# Mutating a minibinder against TsaE

A tyrosine on a loop was the landmark of this binding site, which also held loop lysines, an arginine and a partly hydrophobic patch. The target was TsaE, a tRNA threonylcarbamoyladenosine biosynthesis protein from Piscirickettsiaceae, and the binder was an 82-residue miniprotein. All structures were predicted by computer, and the outcomes were calculated from their interfaces rather than measured.

Target sequence: MSVINDAKAFQFELADELASIEFAGQLAEACEQGEAFADGLVVYLYGDLGAGKSFFSRAFIQHFMPGQKVKSPTYTLIESYNFSTNSIHHLDLYRLCDPEELEYLAVRDLFSENFIALVEWPQKGEPLLPAADLAIELIHQDQGRKVKMLAQSPKAEVLLESIKARLA

Starting binder: QRPFTPEERRLLIGFAQALTALDEREEREGLTEEEEEALDEQEEEYEAELERLYEELGADRFLIIKDENGNYNVFFREDLNQ

Predicted complex (target, then binder):
């Protein structure tokens, strides 16, 4: 069952792994050109196990840090990647037991300035996570992936229009 | 649910320290392809061990989490009831 059910969601298909890498790169370029790090960008990633969330996140991070080893945060909650004055925070909240743990663990302090947060299993942190700017859902299809993107802030609306132009 | 024993707490803290040491080795410059492959294998072994520890000690009882300085630490949930 899909999580994003808004009629305004932008939907498209990815035929294979190469297409997924290209999509991650296009999003990263749009973020770079749109200065998405300034004042932060929060991205919620939805999808079942094996839907490609971590693969997408790896490709996104490696756009900014070529050759960076990217580790899954599934067992350790957070992996952060710092370069120049910017940070990418990759969170997997699967093992979070109570949203209030975000405050005790000082996770919300990551959401300061000059960041992009990629948050898997964001439902586990509601309502104490910052609201998403952008929601992305990866859905298994017979021969590839269906992607749904929903902009949830003015910054993300501008970003989404850039992505639509890049993918056209 | 019983408190962790001191031995169990030391085991988890020691494992977090091992994860930190692995990160430091992986971030070294000039690694050969062979060295990278060996470190990848060790990372897989550590991930499997962490999964086993969550199963044996209770996935709802602790987290291992990386701090801003790049050090893995253990968050013991029982400490919240102090």
């Amino acid at each position: 069952m899909s999580v994003i059910n808004d009629a305004k969601a932008f939907q498209f298909e990815l035929a294979d792994e190469l297409a997924s890498i290209e999509f991650a790169g296009q999003l990263a370029e749009a973020c770079e050109q749109g200065e998405a790090f300034a004042d932060g960008l929060v991205v919620y990633l939805y999808g079942d196990l094996g839907a490609g969330k971590s693969f997408f996140s790896r490709a996104f991070i490696q756009h900014f840090m070529p050759g960076q080893k990217v580790k899954s945060p599934t067992y350790t909650l957070i992996e952060s990647y710092n370069f120049s004055t910017n940070s990418i925070h990759h969170l997997d909240l699967y093992r979070l037991c109570d949203p209030e743990e975000l405050e005790y663990l000082a996770v919300r302090d990551l959401f300061s300035e000059n960041f992009i947060a990629l948050v898997e299993w964001p439902q586990k942190g509601e309502p104490l996570l910052p609201a998403a700017d952008l929601a992305i859902e990866l859905i298994h299809q017979d021969q590839g992936r269906k992607v749904k993107m929903l902009a949830q802030s003015p910054k993300a609306e501008v970003l989404l229009e850039s992505i639509k132009a890049r993918l056209a | 649910q019983r408190p962790f024993t001191p031995e169990e707490r030391r085991l988890l803290i020691g494992f977090a320290q091992a994860l930190t040491a692995l990160d430091e080795r992986e971030e070294r410059e000039g690694l050969t392809e062979e060295e990278e492959e060996a470190l990848d294998e060790q990372e897989e072994e550590y991930e499997a061990e962490l999964e086993r520890l969550y199963e044996e000690l209770g996935a709802d009882r602790f987290l291992i989490i990386k701090d801003e300085n790049g050090n893995y630490n253990v968050f013991f949930r029982e400490d919240l009831n102090q």

Each mutant was built on, and compared with, the best design so far, called the parent.

## R77L

Binder Arg77, in helix 3, formed a salt bridge with target Glu101, hydrogen-bonded to the Arg95 backbone and rested against Cys97. The mutant scored far below the parent. It could not be placed reliably on the target, probably because leucine offers neither the charge nor the hydrogen-bond donors of arginine.

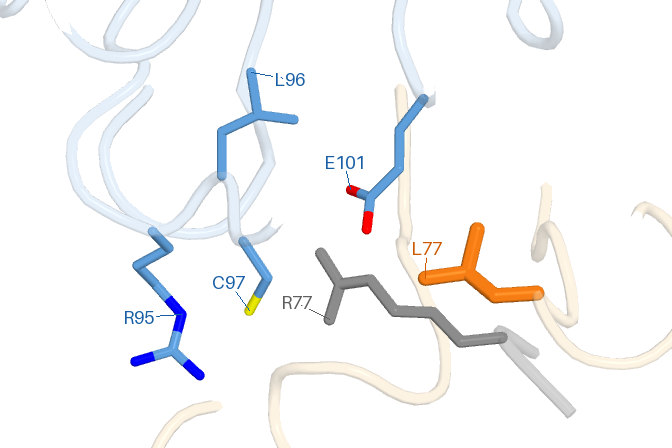
R77L near target Arg95, Cys97 and Glu101, with the old side chain gray, the new one orange and target residues blue. In every panel, a dashed line is a polar contact in that particular model; a bond that most other predictions lack is treated as absent in the text.

## D23R and E51F

Binder Asp23, in helix 1, paired with target Lys71, while Glu51, in helix 2, hydrogen-bonded to target Tyr75. Predicted affinity was lower. Arg23 only grazed Lys71, and Phe51 hardly reached Tyr75 or Arg95. Either lost polar interaction could have been responsible.

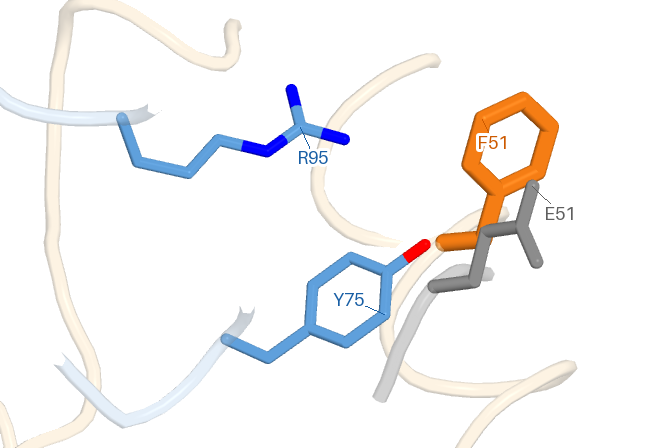
E51F beside target Tyr75 and Arg95.

## E51D, D60Q, F75V and L80V

Binder Glu51 held target Tyr75, and loop residue Asp60 brushed Cys97. Binder Phe75, on strand 2, covered target Glu101 and Leu105, and Leu80, in helix 3, met Tyr104. This mutant was a poorer predicted binder. Asp51 gained a salt bridge to target Arg95, Gln60 leaned on Cys97 and Val80 kept Tyr104, but Val75 lost Glu101. Removing the ring may have outweighed the gains.

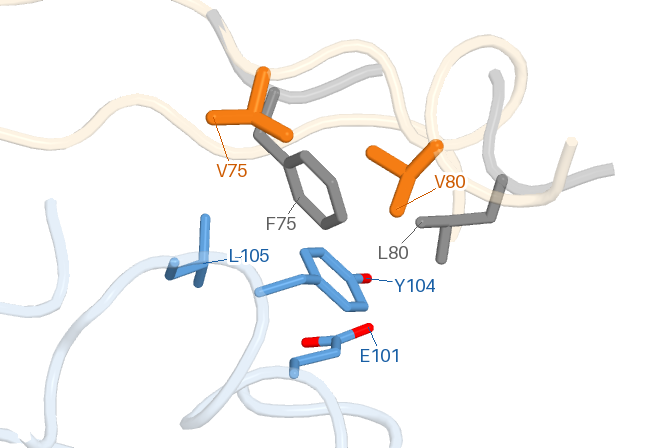
F75V and L80V with target Glu101, Tyr104 and Leu105.

## E43L, L50P, Y72M and F75I

In binder helix 2, Glu43 paired with target Lys69 and Leu50 touched Tyr75. On strand 2, Tyr72 met target Thr76 and hydrogen-bonded to Glu79, while Phe75 covered Glu101 and Leu105. Predicted affinity was far lower, and no dependable binding arrangement emerged. Helix-breaking proline was a natural suspect, though it was not tested alone.

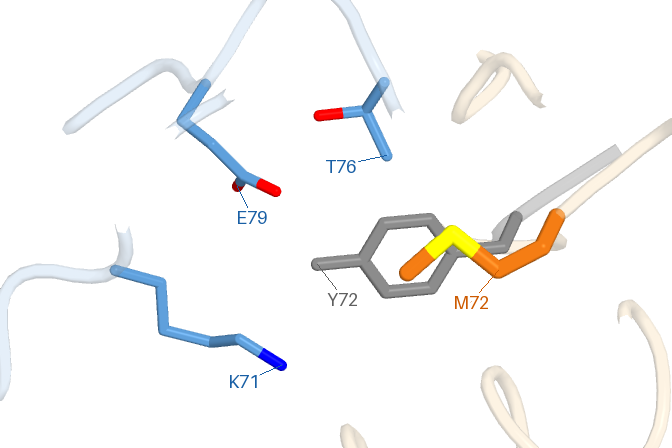
Y72M near target Lys71, Thr76 and Glu79.

## Y54Q and D60Y

Binder Tyr54, in helix 2, lay against target Tyr75 and Arg95 and hydrogen-bonded to the Tyr75 backbone; Asp60 skimmed Cys97. The mutant was predicted to bind much more weakly. Its position on the target became uncertain, perhaps through loss of the ring at 54 or added bulk at 60.

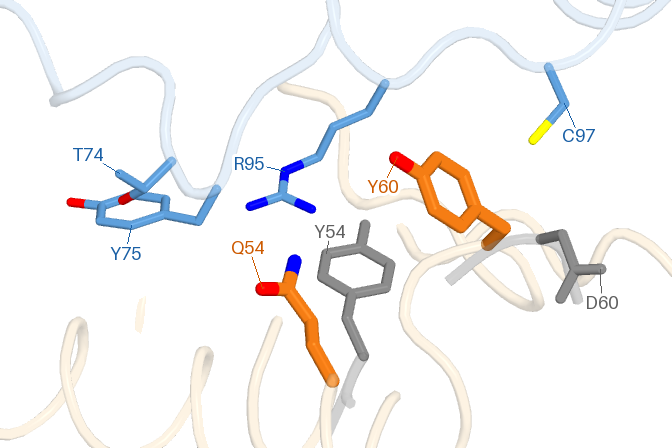
Y54Q and D60Y with target Tyr75, Arg95 and Cys97.

## E47Y

Binder Glu47, in helix 2, had no consistent partner on the target. The mutant was predicted to bind more tightly and became the parent. Tyr47 settled against target Tyr75, and binder Glu43 gained a salt bridge to Lys71. A broad ring probably gave the target tyrosine more surface to rest on.

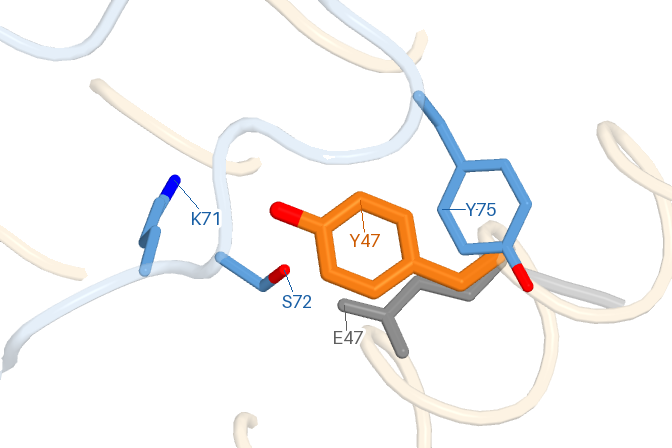
E47Y beside target Lys71, Ser72 and Tyr75.

## Y47V

Valine replaced the binder tyrosine that now met target Tyr75. The mutant scored below the parent. Val47 still touched Tyr75, suggesting that a small, branched side chain could make the contact without matching the ring's contribution.

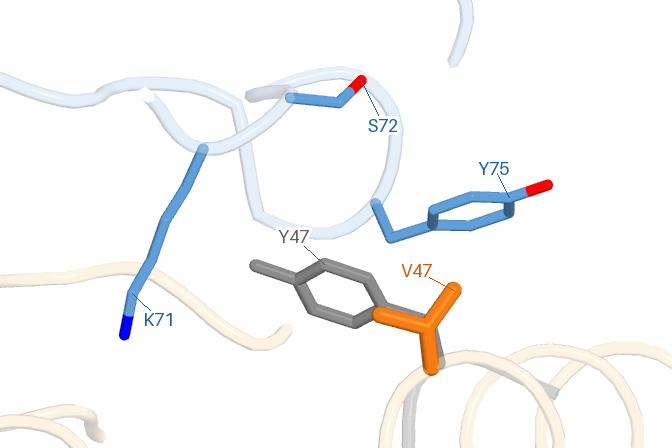
Y47V beside target Lys71, Ser72 and Tyr75.

## L50W and I64H

Binder Leu50 sat against target Tyr75, while Ile64, on strand 1, only skirted Tyr75, Thr76 and Leu77. Predicted binding was weaker. Trp50 kept Tyr75 and His64 engaged Thr76, but binder Ile65 lost target Leu77. The new side chains may have displaced neighbouring packing.

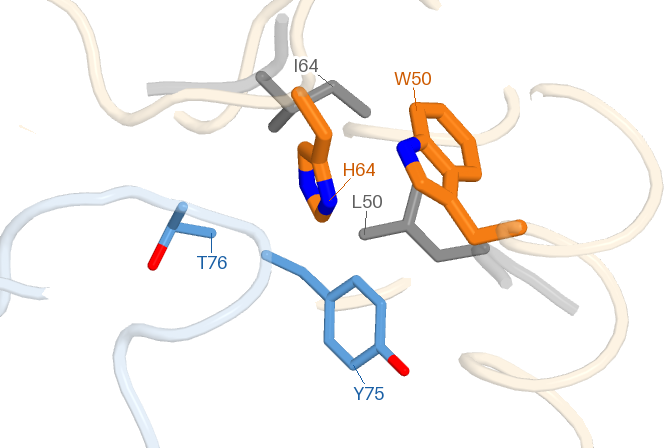
I64H and L50W with target Tyr75 and Thr76.

## E26Q and I65Y

Binder Glu26, in helix 1, formed a salt bridge with target Lys71, and Ile65, on strand 1, contacted Leu77, Ile78 and Leu105. The mutant was a better predicted binder, so both mutations were kept.

Gln26 hydrogen-bonded to Lys71, and Tyr65 lay on Leu77 and Leu105. Binder Lys66 gained a backbone-to-backbone hydrogen bond with target Thr76, although binder Tyr54 and Tyr72 lost their hydrogen bonds to the target. The strand may have seated more favourably, but neither mutation could be credited alone.

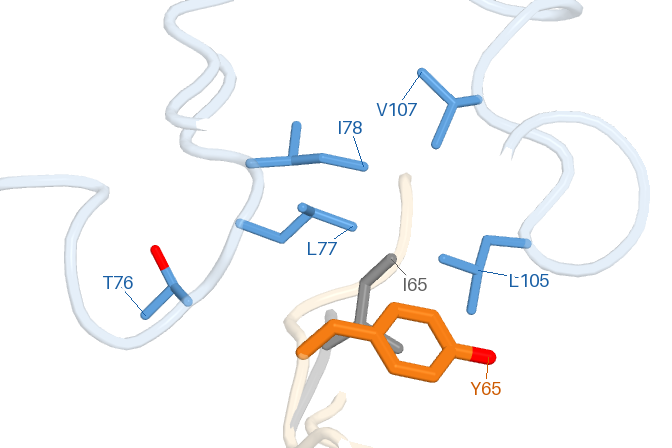
I65Y among target Thr76, Leu77, Ile78 and Leu105.

## L19M, R25A, A59E and Y72H

Binder Leu19 and Arg25, in helix 1, had no lasting target contacts. Loop residue Ala59 grazed target Arg95 and Cys97, and Tyr72 rested on Thr76. Predicted affinity was higher, and all four mutations passed into the parent.

Glu59 formed a salt bridge with target Arg95. Met19 lightly touched Tyr75 and Thr76, His72 only brushed Thr76, and Ala25 stayed clear. The new charge pair was the most plausible cause, though it was not isolated.

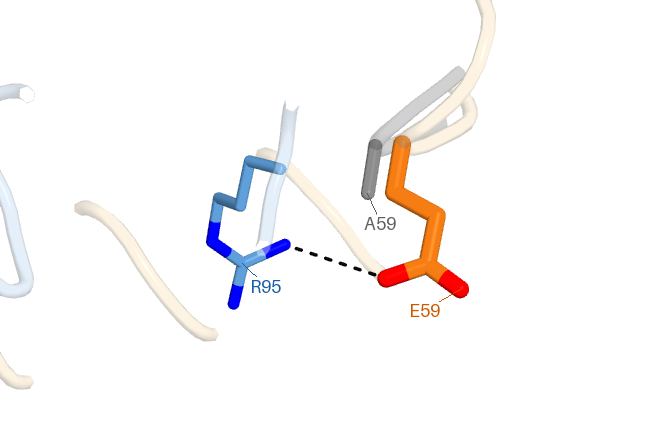
A59E beside target Arg95.

## L50H, D60W, R77F and L80F

Binder Leu50 and Leu80 met target Tyr75 and Tyr104 respectively, Asp60 grazed Cys97, and Arg77 held Glu101 and the Arg95 backbone. The result was a far poorer predicted binder, with no trustworthy placement. Losing Arg77 could have sufficed, as in R77L, and the added rings may also have crowded the interface.

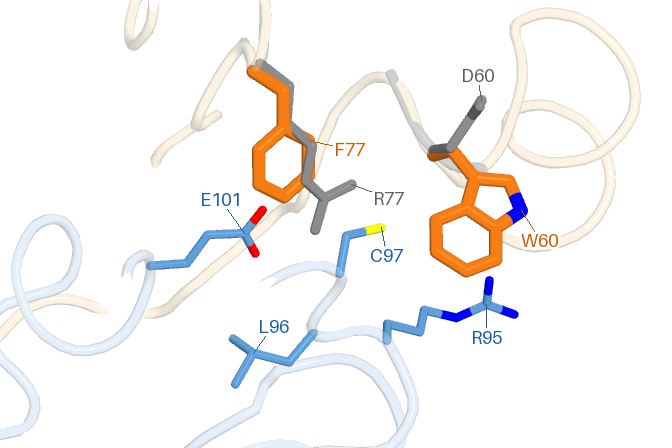
R77F and D60W, laid onto the parent's pose, near target Arg95, Cys97 and Glu101.

## E43K, E51P, D60S and R77N

Binder Glu43 paired with target Lys71, and Glu51 by now paired with Arg95 while touching Tyr75. Asp60 lay near target Cys97, and Arg77 bridged to Glu101. The mutant scored far below the parent. The modelled complex was too uncertain to read, but charge reversal, a helical proline and the missing arginine were all plausible causes.

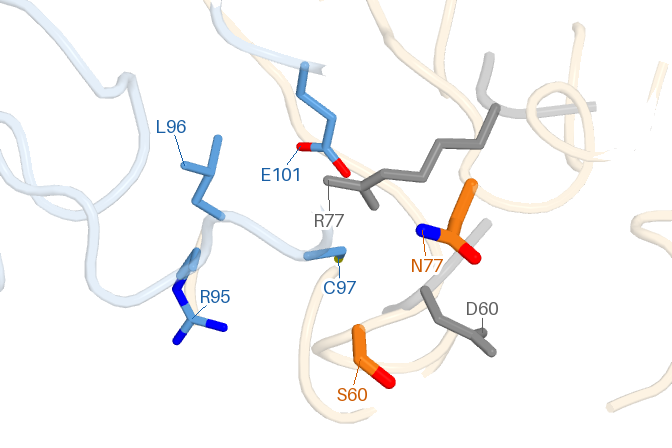
R77N and D60S near target Arg95, Cys97 and Glu101.

## Y47L

Binder Tyr47, still against target Tyr75, became leucine. The mutant was predicted to bind more weakly. Leu47 kept the contact, and binder Glu43 added a salt bridge to target Lys69. Because leucine suits helices well, its shortfall alongside valine's pointed to a preference for tyrosine's larger aromatic side chain.

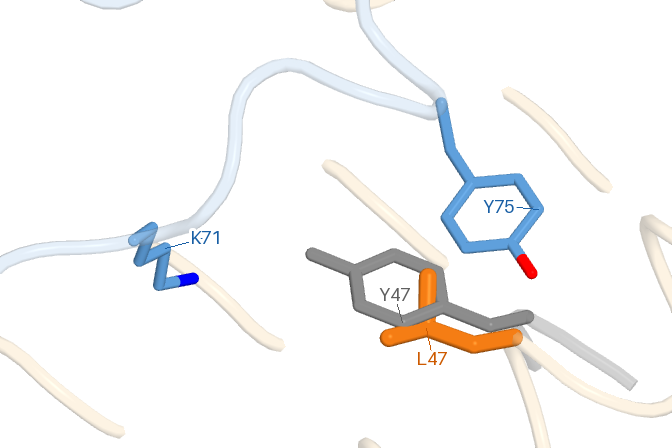
Y47L with target Lys71 and Tyr75.

## L80A

Binder Leu80 leaned on target Tyr104. Predicted affinity was about the same with alanine, and the parent was retained. Ala80 scarcely reached Tyr104, while target Arg95 lost its salt bridge to binder Glu59 and gained packing from binder Leu63. The Tyr104 contact seemed dispensable, or its loss was offset.

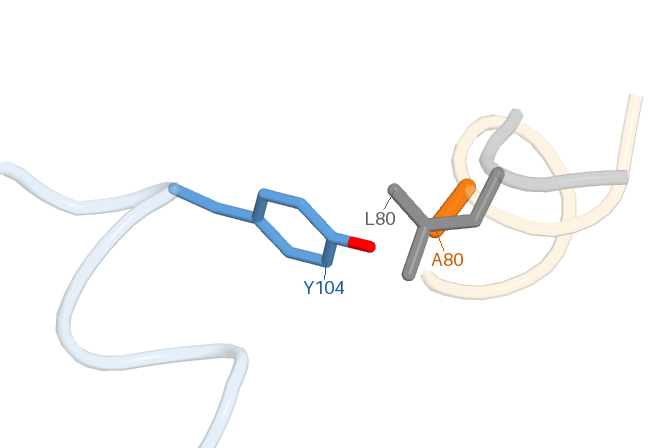
L80A beside target Tyr104.

## M19L, Y47E, E51D and Y65I

Binder Met19 grazed target Tyr75 and Thr76, Tyr47 met Tyr75, Glu51 held Tyr75 and Arg95, and Tyr65 covered Leu77 and Leu105. With three of these returned to their starting residues and Glu51 shortened, predicted affinity was much lower.

Leu19 lost touch, but Glu47, Asp51 and Ile65 kept the same partners, and Asp51 even hydrogen-bonded to Tyr75. The backbone bond from binder Lys66 to target Thr76 disappeared. That loss and the removal of both rings probably mattered, although the contacts only partly explained so large a drop.

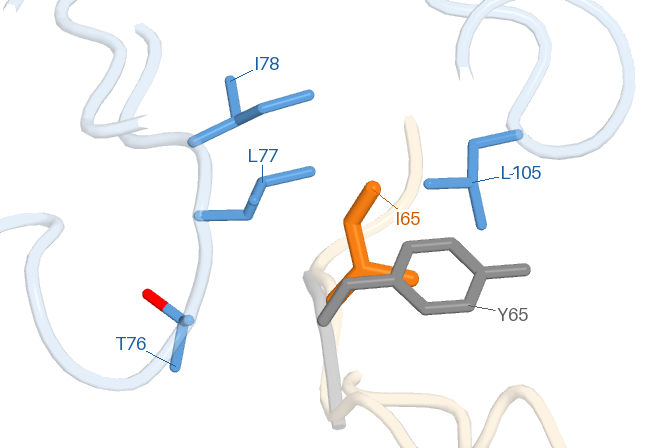
Y65I among target Thr76, Leu77, Ile78 and Leu105.

## E51R, Y54H, F75V and R77L

Binder Glu51, Tyr54 and Arg77 all engaged target Arg95, with Arg77 also paired to Glu101. Binder Phe75 spanned target Glu101, Tyr104 and Leu105. The mutant was predicted to bind far more weakly.

Arg51 hydrogen-bonded to target Tyr75 but lost the salt bridge, His54 hardly reached Arg95, and Val75 kept only Tyr104. Leu77 touched Cys97 and Glu101 without polar bonds, consistent with packing alone being insufficient there.

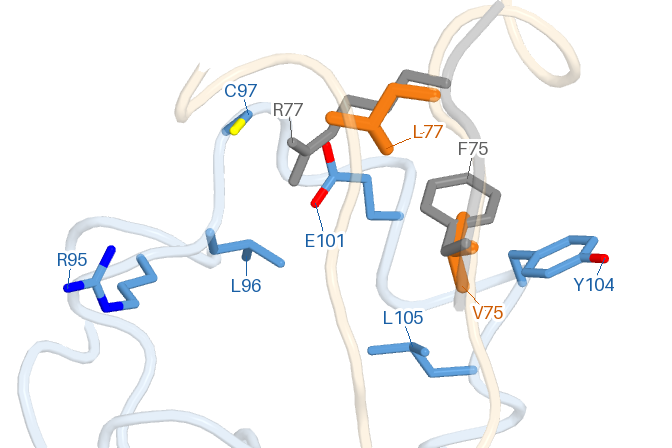
R77L and F75V with target Arg95, Cys97, Glu101, Tyr104 and Leu105.

## E68S

Binder Glu68, in a loop, made no persistent target contact. The mutant scored about level with the parent and was not kept. Ser68 likewise found no partner, which probably explained the indifference.

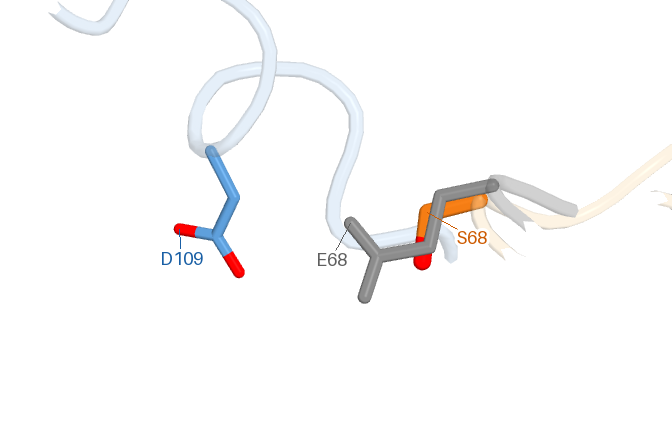
E68S with target Asp109.

## The final design

The best design carried L19M, R25A, E26Q, E47Y, A59E, I65Y and Y72H, and its predicted affinity was far higher than that of the starting binder.

Final binder: QRPFTPEERRLLIGFAQAMTALDEAQEREGLTEEEEEALDEQEEEYYAELERLYEELGEDRFLIYKDENGNHNVFFREDLNQ

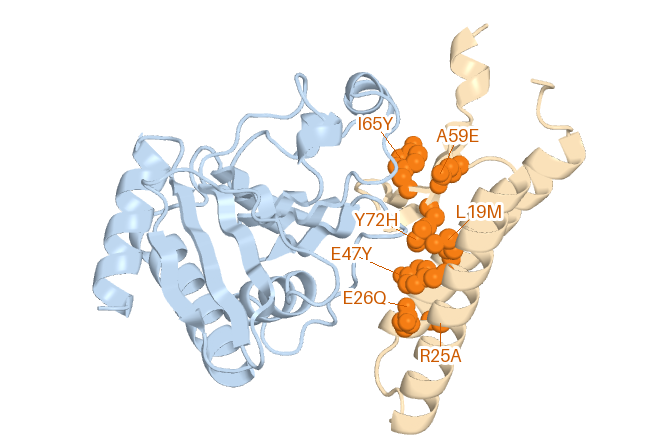
The final complex, with the target pale blue, the binder pale orange and side chains that differ from the start as orange spheres.

## What the target wanted from a binder

The predictions favored arginine at binder position 77, reaching target Glu101 and the Arg95 backbone; every mutant lacking it fared far worse. Against target Tyr75, they favored tyrosine at 47 over glutamate, valine or leucine, with binder Leu50 alongside. Single mutations supported the choices at both 77 and 47.

Less directly, the combined mutations favored aromatic binder residues at 54 against target Arg95, at 65 over Leu77 and Leu105, and at 75 over Glu101, Tyr104 and Leu105. The best model also joined the backbones of binder Lys66 and target Thr76. It met the target's positive charges with acids, at 23, 40 and 43 for Lys69 and Lys71, and at 51 and 59 for Arg95. Binder positions 68 and 80 tolerated smaller residues.

The changes to avoid, all seen within multiple mutants with lower predicted affinity, were prolines in helix 2, positive charges facing the target's lysines or arginine, valine or isoleucine at 75, and bulky rings at 50 or 60.